Tuning an antibody Fv against a bacterial cupin protein

The starting design was an antibody Fv modelled on a bacterial cupin type-2 domain-containing protein.

Target: MKIISLSEYQQFSSEKMKKNNIFQTERFFCDVYCFEPGQEQKGHIHGEQDKVYLVLEGQGTFQVGAEKQVLGPGQGTMAPAGEEHGVKNHTNQRLKVLVFVAPNP

Starting Fv: VH: QVQLEQSGAEVKKPGSSVKVSCKASGPNAILGHISWVRQAPGQGLEWMGRISANLGKLNYAQKFQGRVTFTADKSTATSYMELRSLKSEDTAVYYCARLVRLSEDYEFLVWGLGTTVTVSS VL: DIVMTQSPLSLPVIPGEPASISCRSSQSLVDSDDDSRLDWYLQKPGQSPQLLIYLASNRASGVPDRFSGSGSGTDFTLTISRVEAEDVGVYYCLQLLKYSHLTFGGGTKLEIK

The two are predicted to dock like this:
């Protein structure tokens, strides 16, 4: 049984947003995305993969398709395969987001 | 480091087919996204296509479309490349390789040792 | 298809001197994470290719620090600060912007003068 502590997977980078991998298998991977103020993951499409976002700390602007919404702690959204999606930390505080992607490529 | 173990060298006649195996070994035996790449003597690396059993995706480079078939068996962590209607120009080393990372795991990227296929009359 | 163009095709060098290898793509390799999806491989004589640099500039484990990668978008450079005899082989860039269609550069053969 692999037991993790989220505090060990919350590294930031001053250059760009940072992905901290927690788990991965043949079927999925699970990361924590860490964004300093103003950092983003630009809009992109996964043709065959779903992506789930769950905000752990801070607030960010989330895009799924043509829709944009501000989400905060305890809130989440899902980008189905084929939908454009992205995340921007529009705030002056750090943003931490739990992310699942399935299936694994 | 997970290794990709390839089947042994083959000598084939023109018009026949060859099937090369590629088995992932190690603690997890994760096959992953497998690319097949060949290299004719003295030539560069030529991407033949890829198979992702997890995504149910197959892509063949146009040059090989219709002559090559990739398969994968996740239970044995083995991928196969079958090339049909062999010509002397198909003489090459055939590699399987993981060229696509899983998240930030660049150590997942590995090449097999290659399988020499010689096509001669 | 994304076309990858390497130059030079052949690169004779004197041991101890620097070397530089160029790779250009027909379109931007920048992904949503602002990473350039370009890797560098070295194939030593008689061996399988081995990873040197991933995501344009990150040195793979065990690769000597005399190897460095730079560039972004469409223009990329692999630099060897001081060439050693063991660096002989063919260098390939690889674009992996889309997993369904990977493209190698044509290769650069590094030789000792």
């Amino acid at each position: 049984m692999k037991i993790i502590s989220l505090s060990e997977y919350q590294q930031f980078s001053s250059e760009k947003m940072k992905k901290n991998n927690i788990f991965q298998t043949e079927r999925f991977f699970c990361d924590v995305y860490c964004f300093e103020p103003g950092q983003e993951q630009k809009g992109h499409i996964h043709g065959e993969q779903d992506k789930v976002y769950l905000v752990l700390e801070g607030q960010g602007t989330f895009q799924v398709g043509a829709e944009k919404q501000v989400l905060g702690p305890g809130q989440g959204t899902m980008a189905p395969a084929g939908e454009e999606h992205g995340v921007k930390n529009h705030t002056n505080q750090r943003l931490k987001v739990l992310v699942f992607v399935a299936p694994n490529p | 480091q997970v290794q990709l173990e390839q089947s042994g060298a083959e000598v084939k006649k023109p018009g026949s087919s060859v099937k090369v195996s590629c088995k992932a070994s190690g603690p997890n035996a994760i096959l992953g996204h497998i690319s097949w790449v060949r290299q004719a003597p003295g030539q560069g690396l030529e991407w033949m296509g890829r198979i992702s059993a997890n995504l149910g995706k197959l892509n063949y480079a146009q040059k090989f479309q219709g002559r090559v078939t990739f398969t994968a068996d996740k239970s044995t962590a083995t991928s196969y490349m079958e090339l049909r209607s062999l010509k002397s120009e198909d003489t090459a080393v055939y590699y399987c390789a993981r060229l696509v990372r899983l998240s930030e795991d660049y150590e997942f990227l590995v090449w097999g040792l290659g399988t020499t296929v010689t096509v001669s009359s | 298809d994304i076309v990858m163009t390497q130059s030079p095709l052949s690169l004779p060098v004197i041991p101890g001197e620097p070397a530089s290898i160029s790779c250009r793509s027909s379109q931007s390799l920048v992904d949503s994470d602002d990473d350039s999806r370009l890797d560098w491989y070295l194939q030593k004589p008689g061996q399988s290719p081995q990873l040197l640099i991933y995501l344009a500039s990150n040195r793979a484990s065990g690769v000597p620090d005399r190897f460095s990668g730079s560039g972004s978008g469409t223009d990329f450079t692999l630099t060897i600060s001081r060439v050693e005899a063991e660096d002989v082989g063919v260098y390939y860039c690889l674009q992996l912007l889309k997993y369904s269609h990977l493209t190698f550069g044509g290769g650069t053969k590094l030789e000792i003068k």

Numbering is sequential along each chain. All structures and binding effects here were computed, not measured, and may be mistaken.

Heavy-chain loops lay against target Gln24, Glu26, Phe29, Glu48 and the terminal Pro103-Asn104-Pro105 stretch. Light-chain Asp33, Asp34 and Asp35 paired with target Lys19, Lys42 and Lys16, respectively. Each mutant was built on and compared with the best design so far, called the reference.

1. Heavy-chain L102M with light-chain D35K underperformed in silico. Leu102 had rested on target Gln24, Asn104 and Pro105, and Asp35 had paired with target Lys16. The mutant could not be placed reliably, though swapping a salt bridge for two positive charges was a plausible cause.

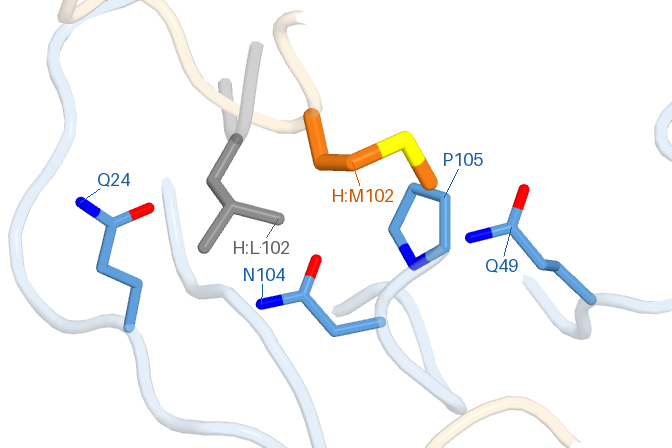
Heavy-chain L102M overlaid on the earlier pose near target Gln24, Asn104 and Pro105, with the old side chain gray, the new orange and target residues blue. Only one of the repeated predictions is pictured each time, with dashes for its possible hydrogen bonds; a bond that most other predictions lack is treated as absent in the text.

2. Heavy-chain L55I and Y106W together outperformed the start in silico and became the reference. Ile55 kept leucine's contact with target Pro103 and traded Pro105 for Glu48. Neither aromatic at 106 touched the target steadily. The pose shifted, bringing heavy-chain Ile30 against target Arg27 and breaking the hydrogen bond from heavy-chain Ser103 to target Asp31. Neither change could be credited alone.

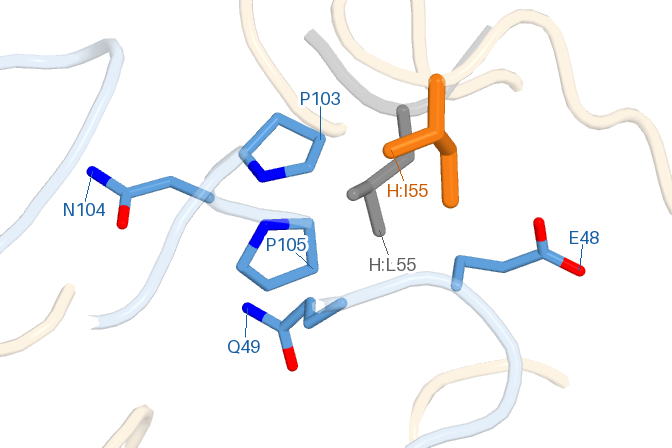
Heavy-chain L55I near target Glu48, Pro103 and Pro105.

3. Heavy-chain S52I plus light-chain D34G was predicted to be damaging. Ser52 had only grazed target Pro105, while Asp34 had formed a salt bridge with target Lys42. Glycine cannot form that bridge, but without a dependable model the cause stayed open.

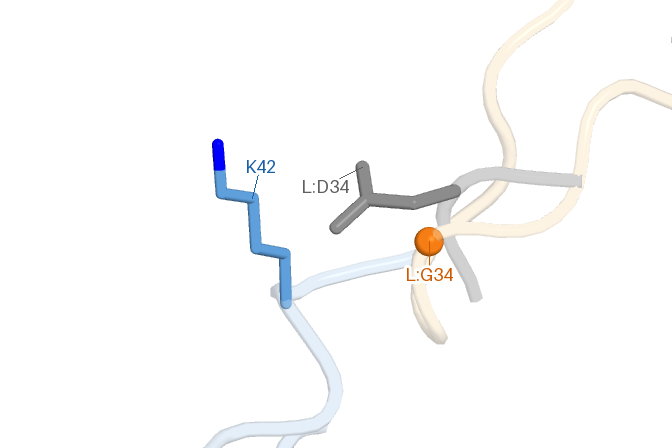
Light-chain D34G beside target Lys42.

4. With heavy-chain I55R and S103R, the mutant underperformed in silico. Ile55 had nestled against target Glu48 and Pro103, and Ser103 had no lasting contact. No convincing pose emerged; two long, charged side chains may have been hard to accommodate.

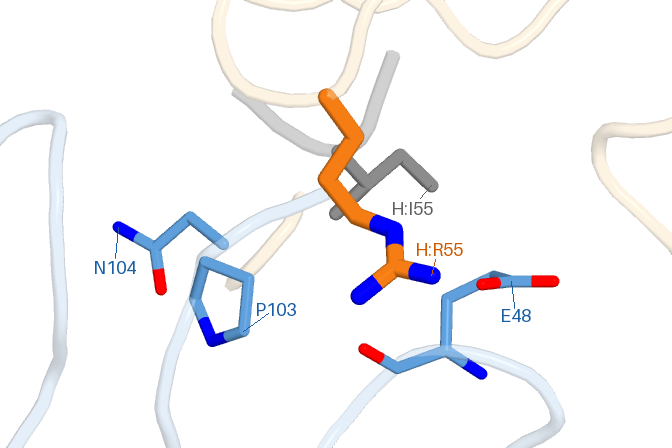
Heavy-chain I55R overlaid on the earlier pose near target Glu48 and Pro103.

5. Pairing heavy-chain R98G with light-chain S32G was predicted to be damaging. Arg98 had formed a salt bridge with target Glu26. Ser32 had touched target Lys42 and His44, bonding backbone to backbone with the lysine. The new pose was uncertain, but glycine retains backbone bonding groups, making the lost arginine the likelier culprit.

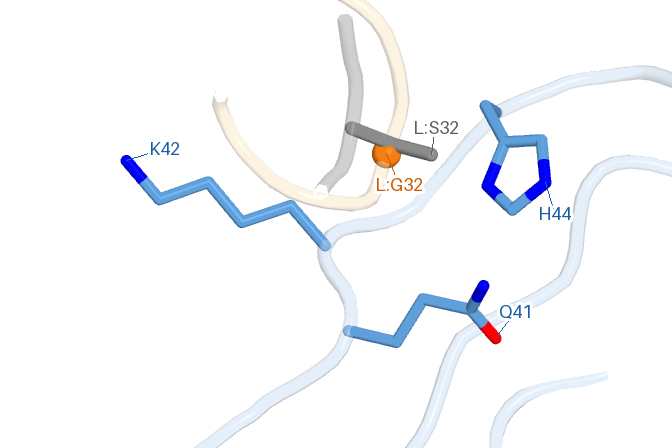
Light-chain S32G near target Gln41, Lys42 and His44.

6. Heavy-chain K57H and light-chain S32D underperformed in silico. His57 lay against target Glu48 as lysine had, though histidine is usually uncharged. Asp32 hydrogen-bonded to target His44 but gave up the backbone bond to Lys42, and heavy-chain Arg101 lost its bond to target Gln24. The new bond apparently did not compensate.

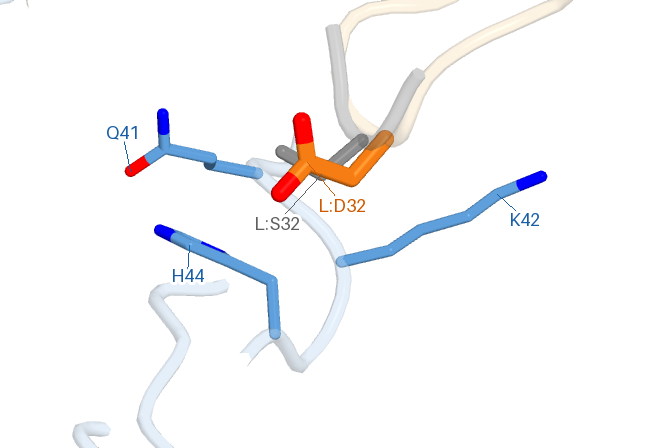
Light-chain S32D near target Lys42 and His44.

7. Heavy-chain N54V with light-chain S32G was predicted to be advantageous, and both changes were kept. Asn54 had hydrogen-bonded to the target's Asn104 backbone; nonpolar Val54 leaned on Pro103 instead. Gly32 only brushed target residues 42 to 44. In a shifted pose, heavy-chain Arg98 and Arg101 gained hydrogen bonds to target Pro105 and Asn104, respectively. Glycine's presence here suggested that the serine side chain was dispensable.

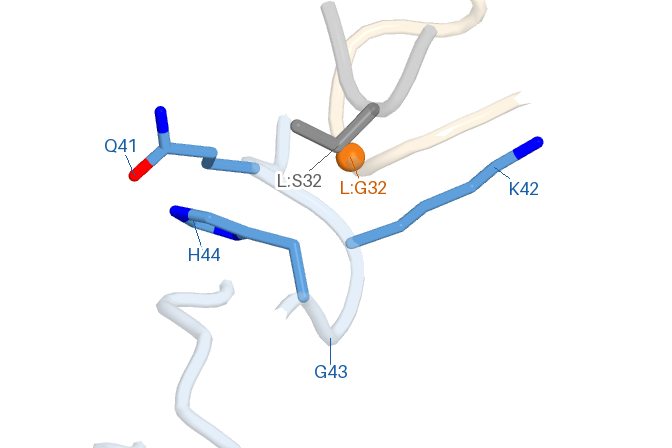
Light-chain S32G near target Lys42, Gly43 and His44.

8. The mutant carrying heavy-chain D105G and light-chain R37Q underperformed in silico. Gly105 lost aspartate's salt bridge to target Lys19, while light-chain position 37 had no steady contact either way. Heavy-chain Arg101 exchanged its bond to target Asn104 for contact with Phe29. The missing charge pair probably contributed.

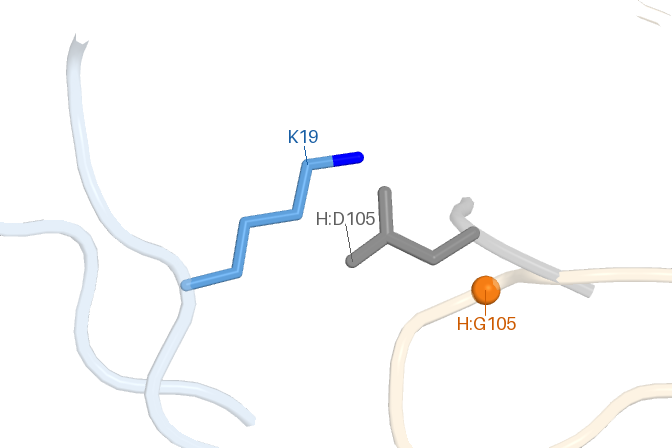
Heavy-chain D105G beside target Lys19.

9. Heavy-chain I30T and L109G outperformed the reference in silico and replaced it. Ile30 had touched target Arg27 and bonded to Glu26 through its backbone. Thr30, smaller and bearing a hydroxyl, both touched and hydrogen-bonded to Glu26. Position 109 stayed off the interface. The pose moved again, settling heavy-chain Arg101 against target Asn21, Gln24 and Phe29, so the gain may have been indirect.

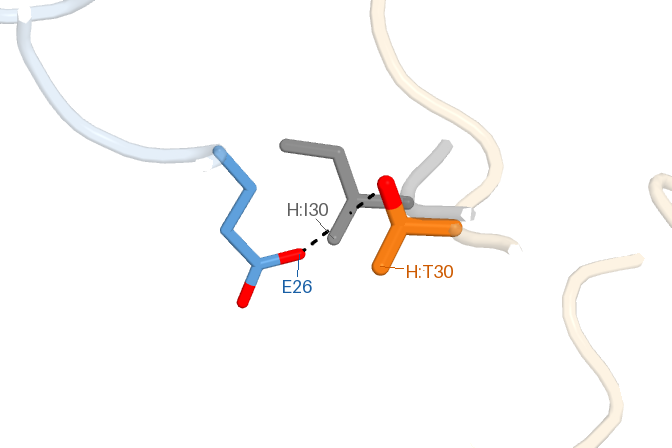
Heavy-chain I30T beside target Glu26, with the old binder overlaid on the new pose.

10. Heavy-chain T30V plus W106I was predicted to be severely damaging. Valine lacks the hydroxyl that Thr30 could offer target Glu26. Trp106 had by now come to cover target Gln24, Phe29, Asn104 and Pro105, a patch probably too broad for isoleucine. No trustworthy pose was found.

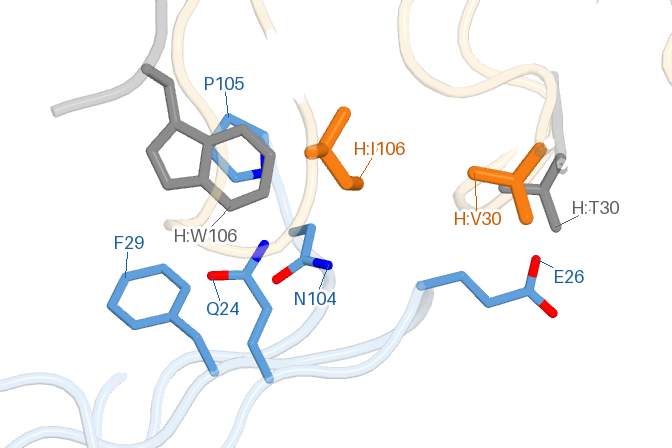
Heavy-chain W106I and T30V overlaid on the earlier pose near target Gln24, Glu26, Phe29 and Pro105.

11. Heavy-chain H33T with S52I was predicted to be advantageous and became the reference. Thr33 preserved histidine's packing and hydrogen bond to the target's Pro105 backbone. Ile52 reached target Glu48 and Pro103, which serine had not, and heavy-chain Lys57 regained Glu48, although Thr30 lost its bond to target Glu26. The added packing probably helped, but S52I had also appeared in mutant 3, so context evidently mattered.

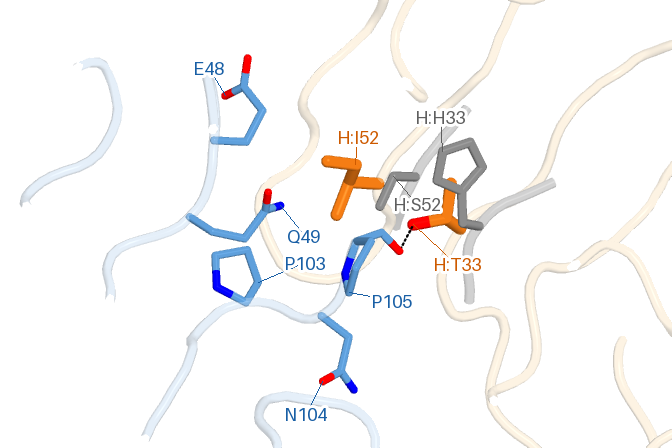
Heavy-chain H33T and S52I near target Glu48, Pro103 and Pro105.

12. Light-chain D34G and K98E were predicted to be tolerated, scarcely differing from the reference, which stayed. Gly34 lost the packing and salt bridge to target Lys42, and position 98 had no steady contact with either charge. That bridge seemed to be worth little in this pose.

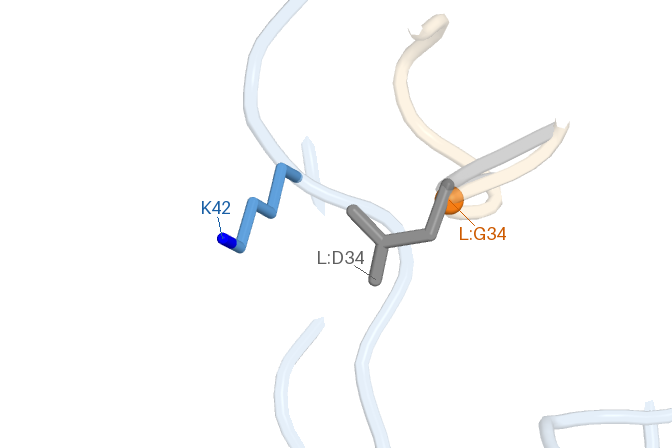
Light-chain D34G beside target Lys42.

13. Combining heavy-chain L99G and W106I gave a mutant that underperformed badly in silico and had no reliable pose. Leu99 and Trp106 had both pressed on target Pro105, so shrinking them presumably stripped away nonpolar cover. Two heavy losses now shared W106I, implicating it without isolating it.

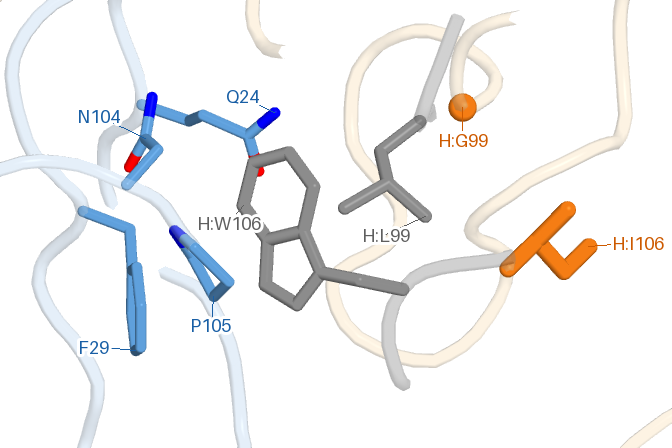
Heavy-chain W106I and L99G overlaid on the earlier pose near target Gln24, Phe29 and Pro105.

14. Heavy-chain R50S with light-chain D35F was predicted to be damaging. Ser50 lost arginine's faint contact with target Glu48. Phe35 lay against target Lys16 but could not replace the salt bridge. Light-chain Asp33 also lost its bond to target Gln41, and light-chain Arg37 came close to the like charge of target Lys19. As mutant 1 hinted, Lys16 seemed to prefer an acidic partner.

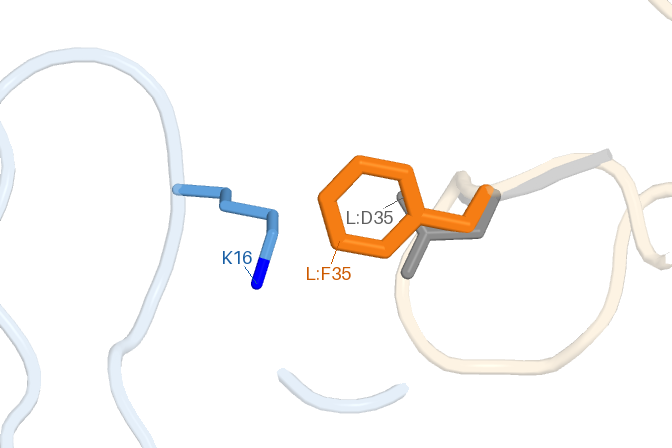
Light-chain D35F beside target Lys16.

15. Heavy-chain V54D and R101L underperformed sharply in silico, leaving no credible pose. Val54 had rested on target Arg27. Arg101 had stretched across target Asn21, Gln24 and Phe29 and paired with Asp31. Leucine has neither that reach nor that charge, a likely explanation, though Asp54 may have shared the blame.

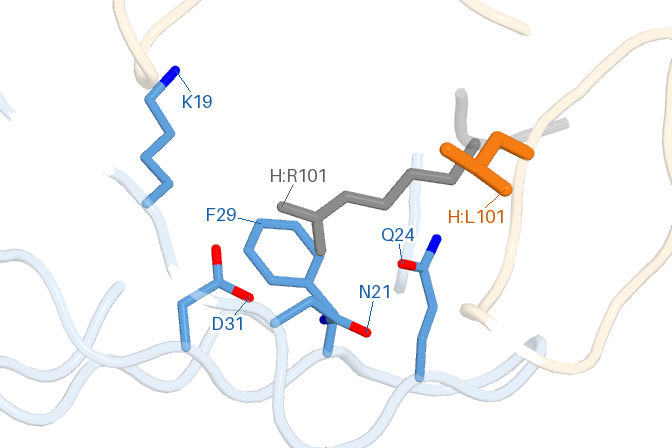
Heavy-chain R101L near target Asn21, Gln24, Phe29 and Asp31.

16. Heavy-chain L58G plus light-chain D34G performed about level with the reference in silico and was not kept. Position 58 had no regular contact before or after. The bridge from Asp34 to target Lys42 vanished, as did heavy-chain Leu99's contact with target Pro105. Again the bridge looked expendable.

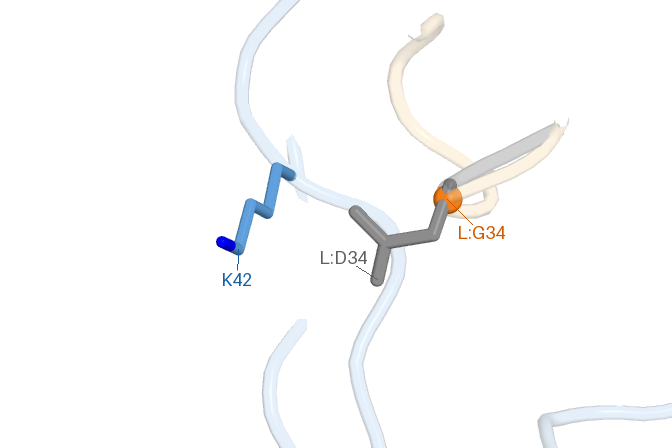
Light-chain D34G beside target Lys42.

17. Heavy-chain K57G with light-chain G32R was predicted to be highly damaging. Lys57 had packed and formed a salt bridge with target Glu48, and Gly32 had regained the backbone bond to target Lys42. The mutant's placement was uncertain, but it removed a charge pair and probably crowded a positive side chain against Lys42.

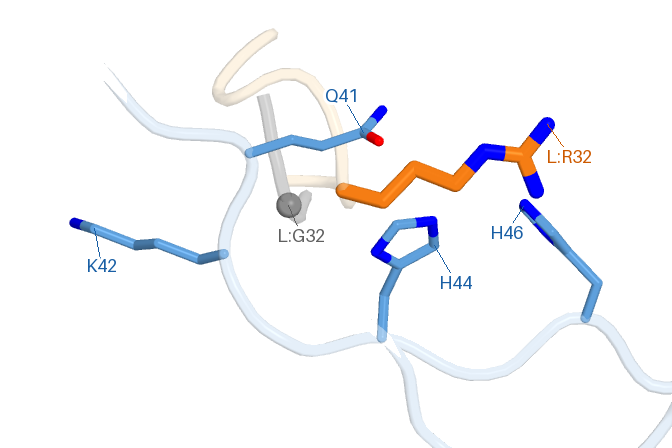
Light-chain G32R overlaid on the earlier pose near target Lys42 and His44.

18. Heavy-chain A29P and light-chain K98E were predicted to be tolerated, with no clear gain, so the reference stood. Neither position engaged the target steadily before or after, which fitted the flat result.

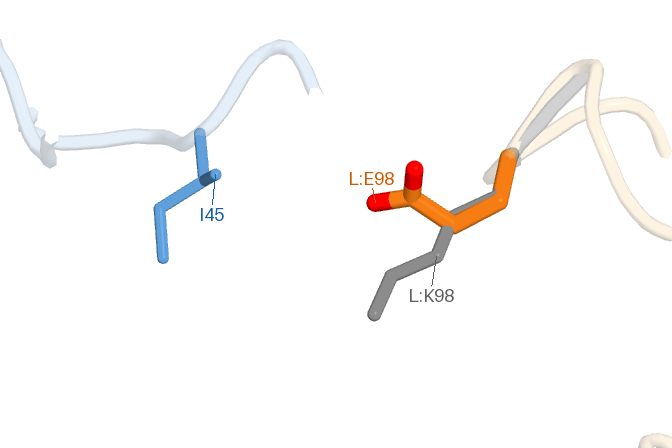
Light-chain K98E with target Ile45.

Mutant 11 was the best overall. It far outperformed the start in silico and had a confidently modelled interface. It carried heavy-chain I30T, H33T, S52I, N54V, L55I, Y106W and L109G, plus light-chain S32G.

Final Fv: VH: QVQLEQSGAEVKKPGSSVKVSCKASGPNATLGTISWVRQAPGQGLEWMGRIIAVIGKLNYAQKFQGRVTFTADKSTATSYMELRSLKSEDTAVYYCARLVRLSEDWEFGVWGLGTTVTVSS VL: DIVMTQSPLSLPVIPGEPASISCRSSQSLVDGDDDSRLDWYLQKPGQSPQLLIYLASNRASGVPDRFSGSGSGTDFTLTISRVEAEDVGVYYCLQLLKYSHLTFGGGTKLEIK

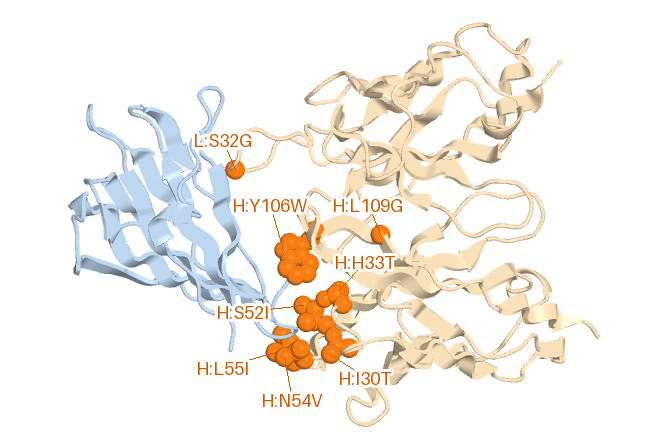
The final complex, with the target pale blue, the binder pale orange and side chains differing from the start as orange spheres.

Although changes were only tried in pairs, the predictions favored close packing around the target's terminal stretch. That meant a broad aromatic at heavy-chain 106 spanning target Gln24, Phe29, Asn104 and Pro105, with heavy-chain Thr33 and Leu99 also on Pro105. Branched nonpolar residues suited heavy-chain 52 and 55 against target Pro103, and heavy-chain 54 against target Arg27.

They also favored complementary charges: heavy-chain Arg101 for target Asp31, heavy-chain Lys57 for target Glu48, and acids at heavy-chain 104 and light-chain 33 and 35 for target Lys18, Lys19 and Lys16, respectively. Target Lys42 appeared content with a backbone bond from a small light-chain residue 32, its salt bridge being optional in the final pose. The predictions argued against shrinking heavy-chain Trp106 or Arg101, removing the charged partners of target Lys16 or Glu48, and putting charged side chains at light-chain 32.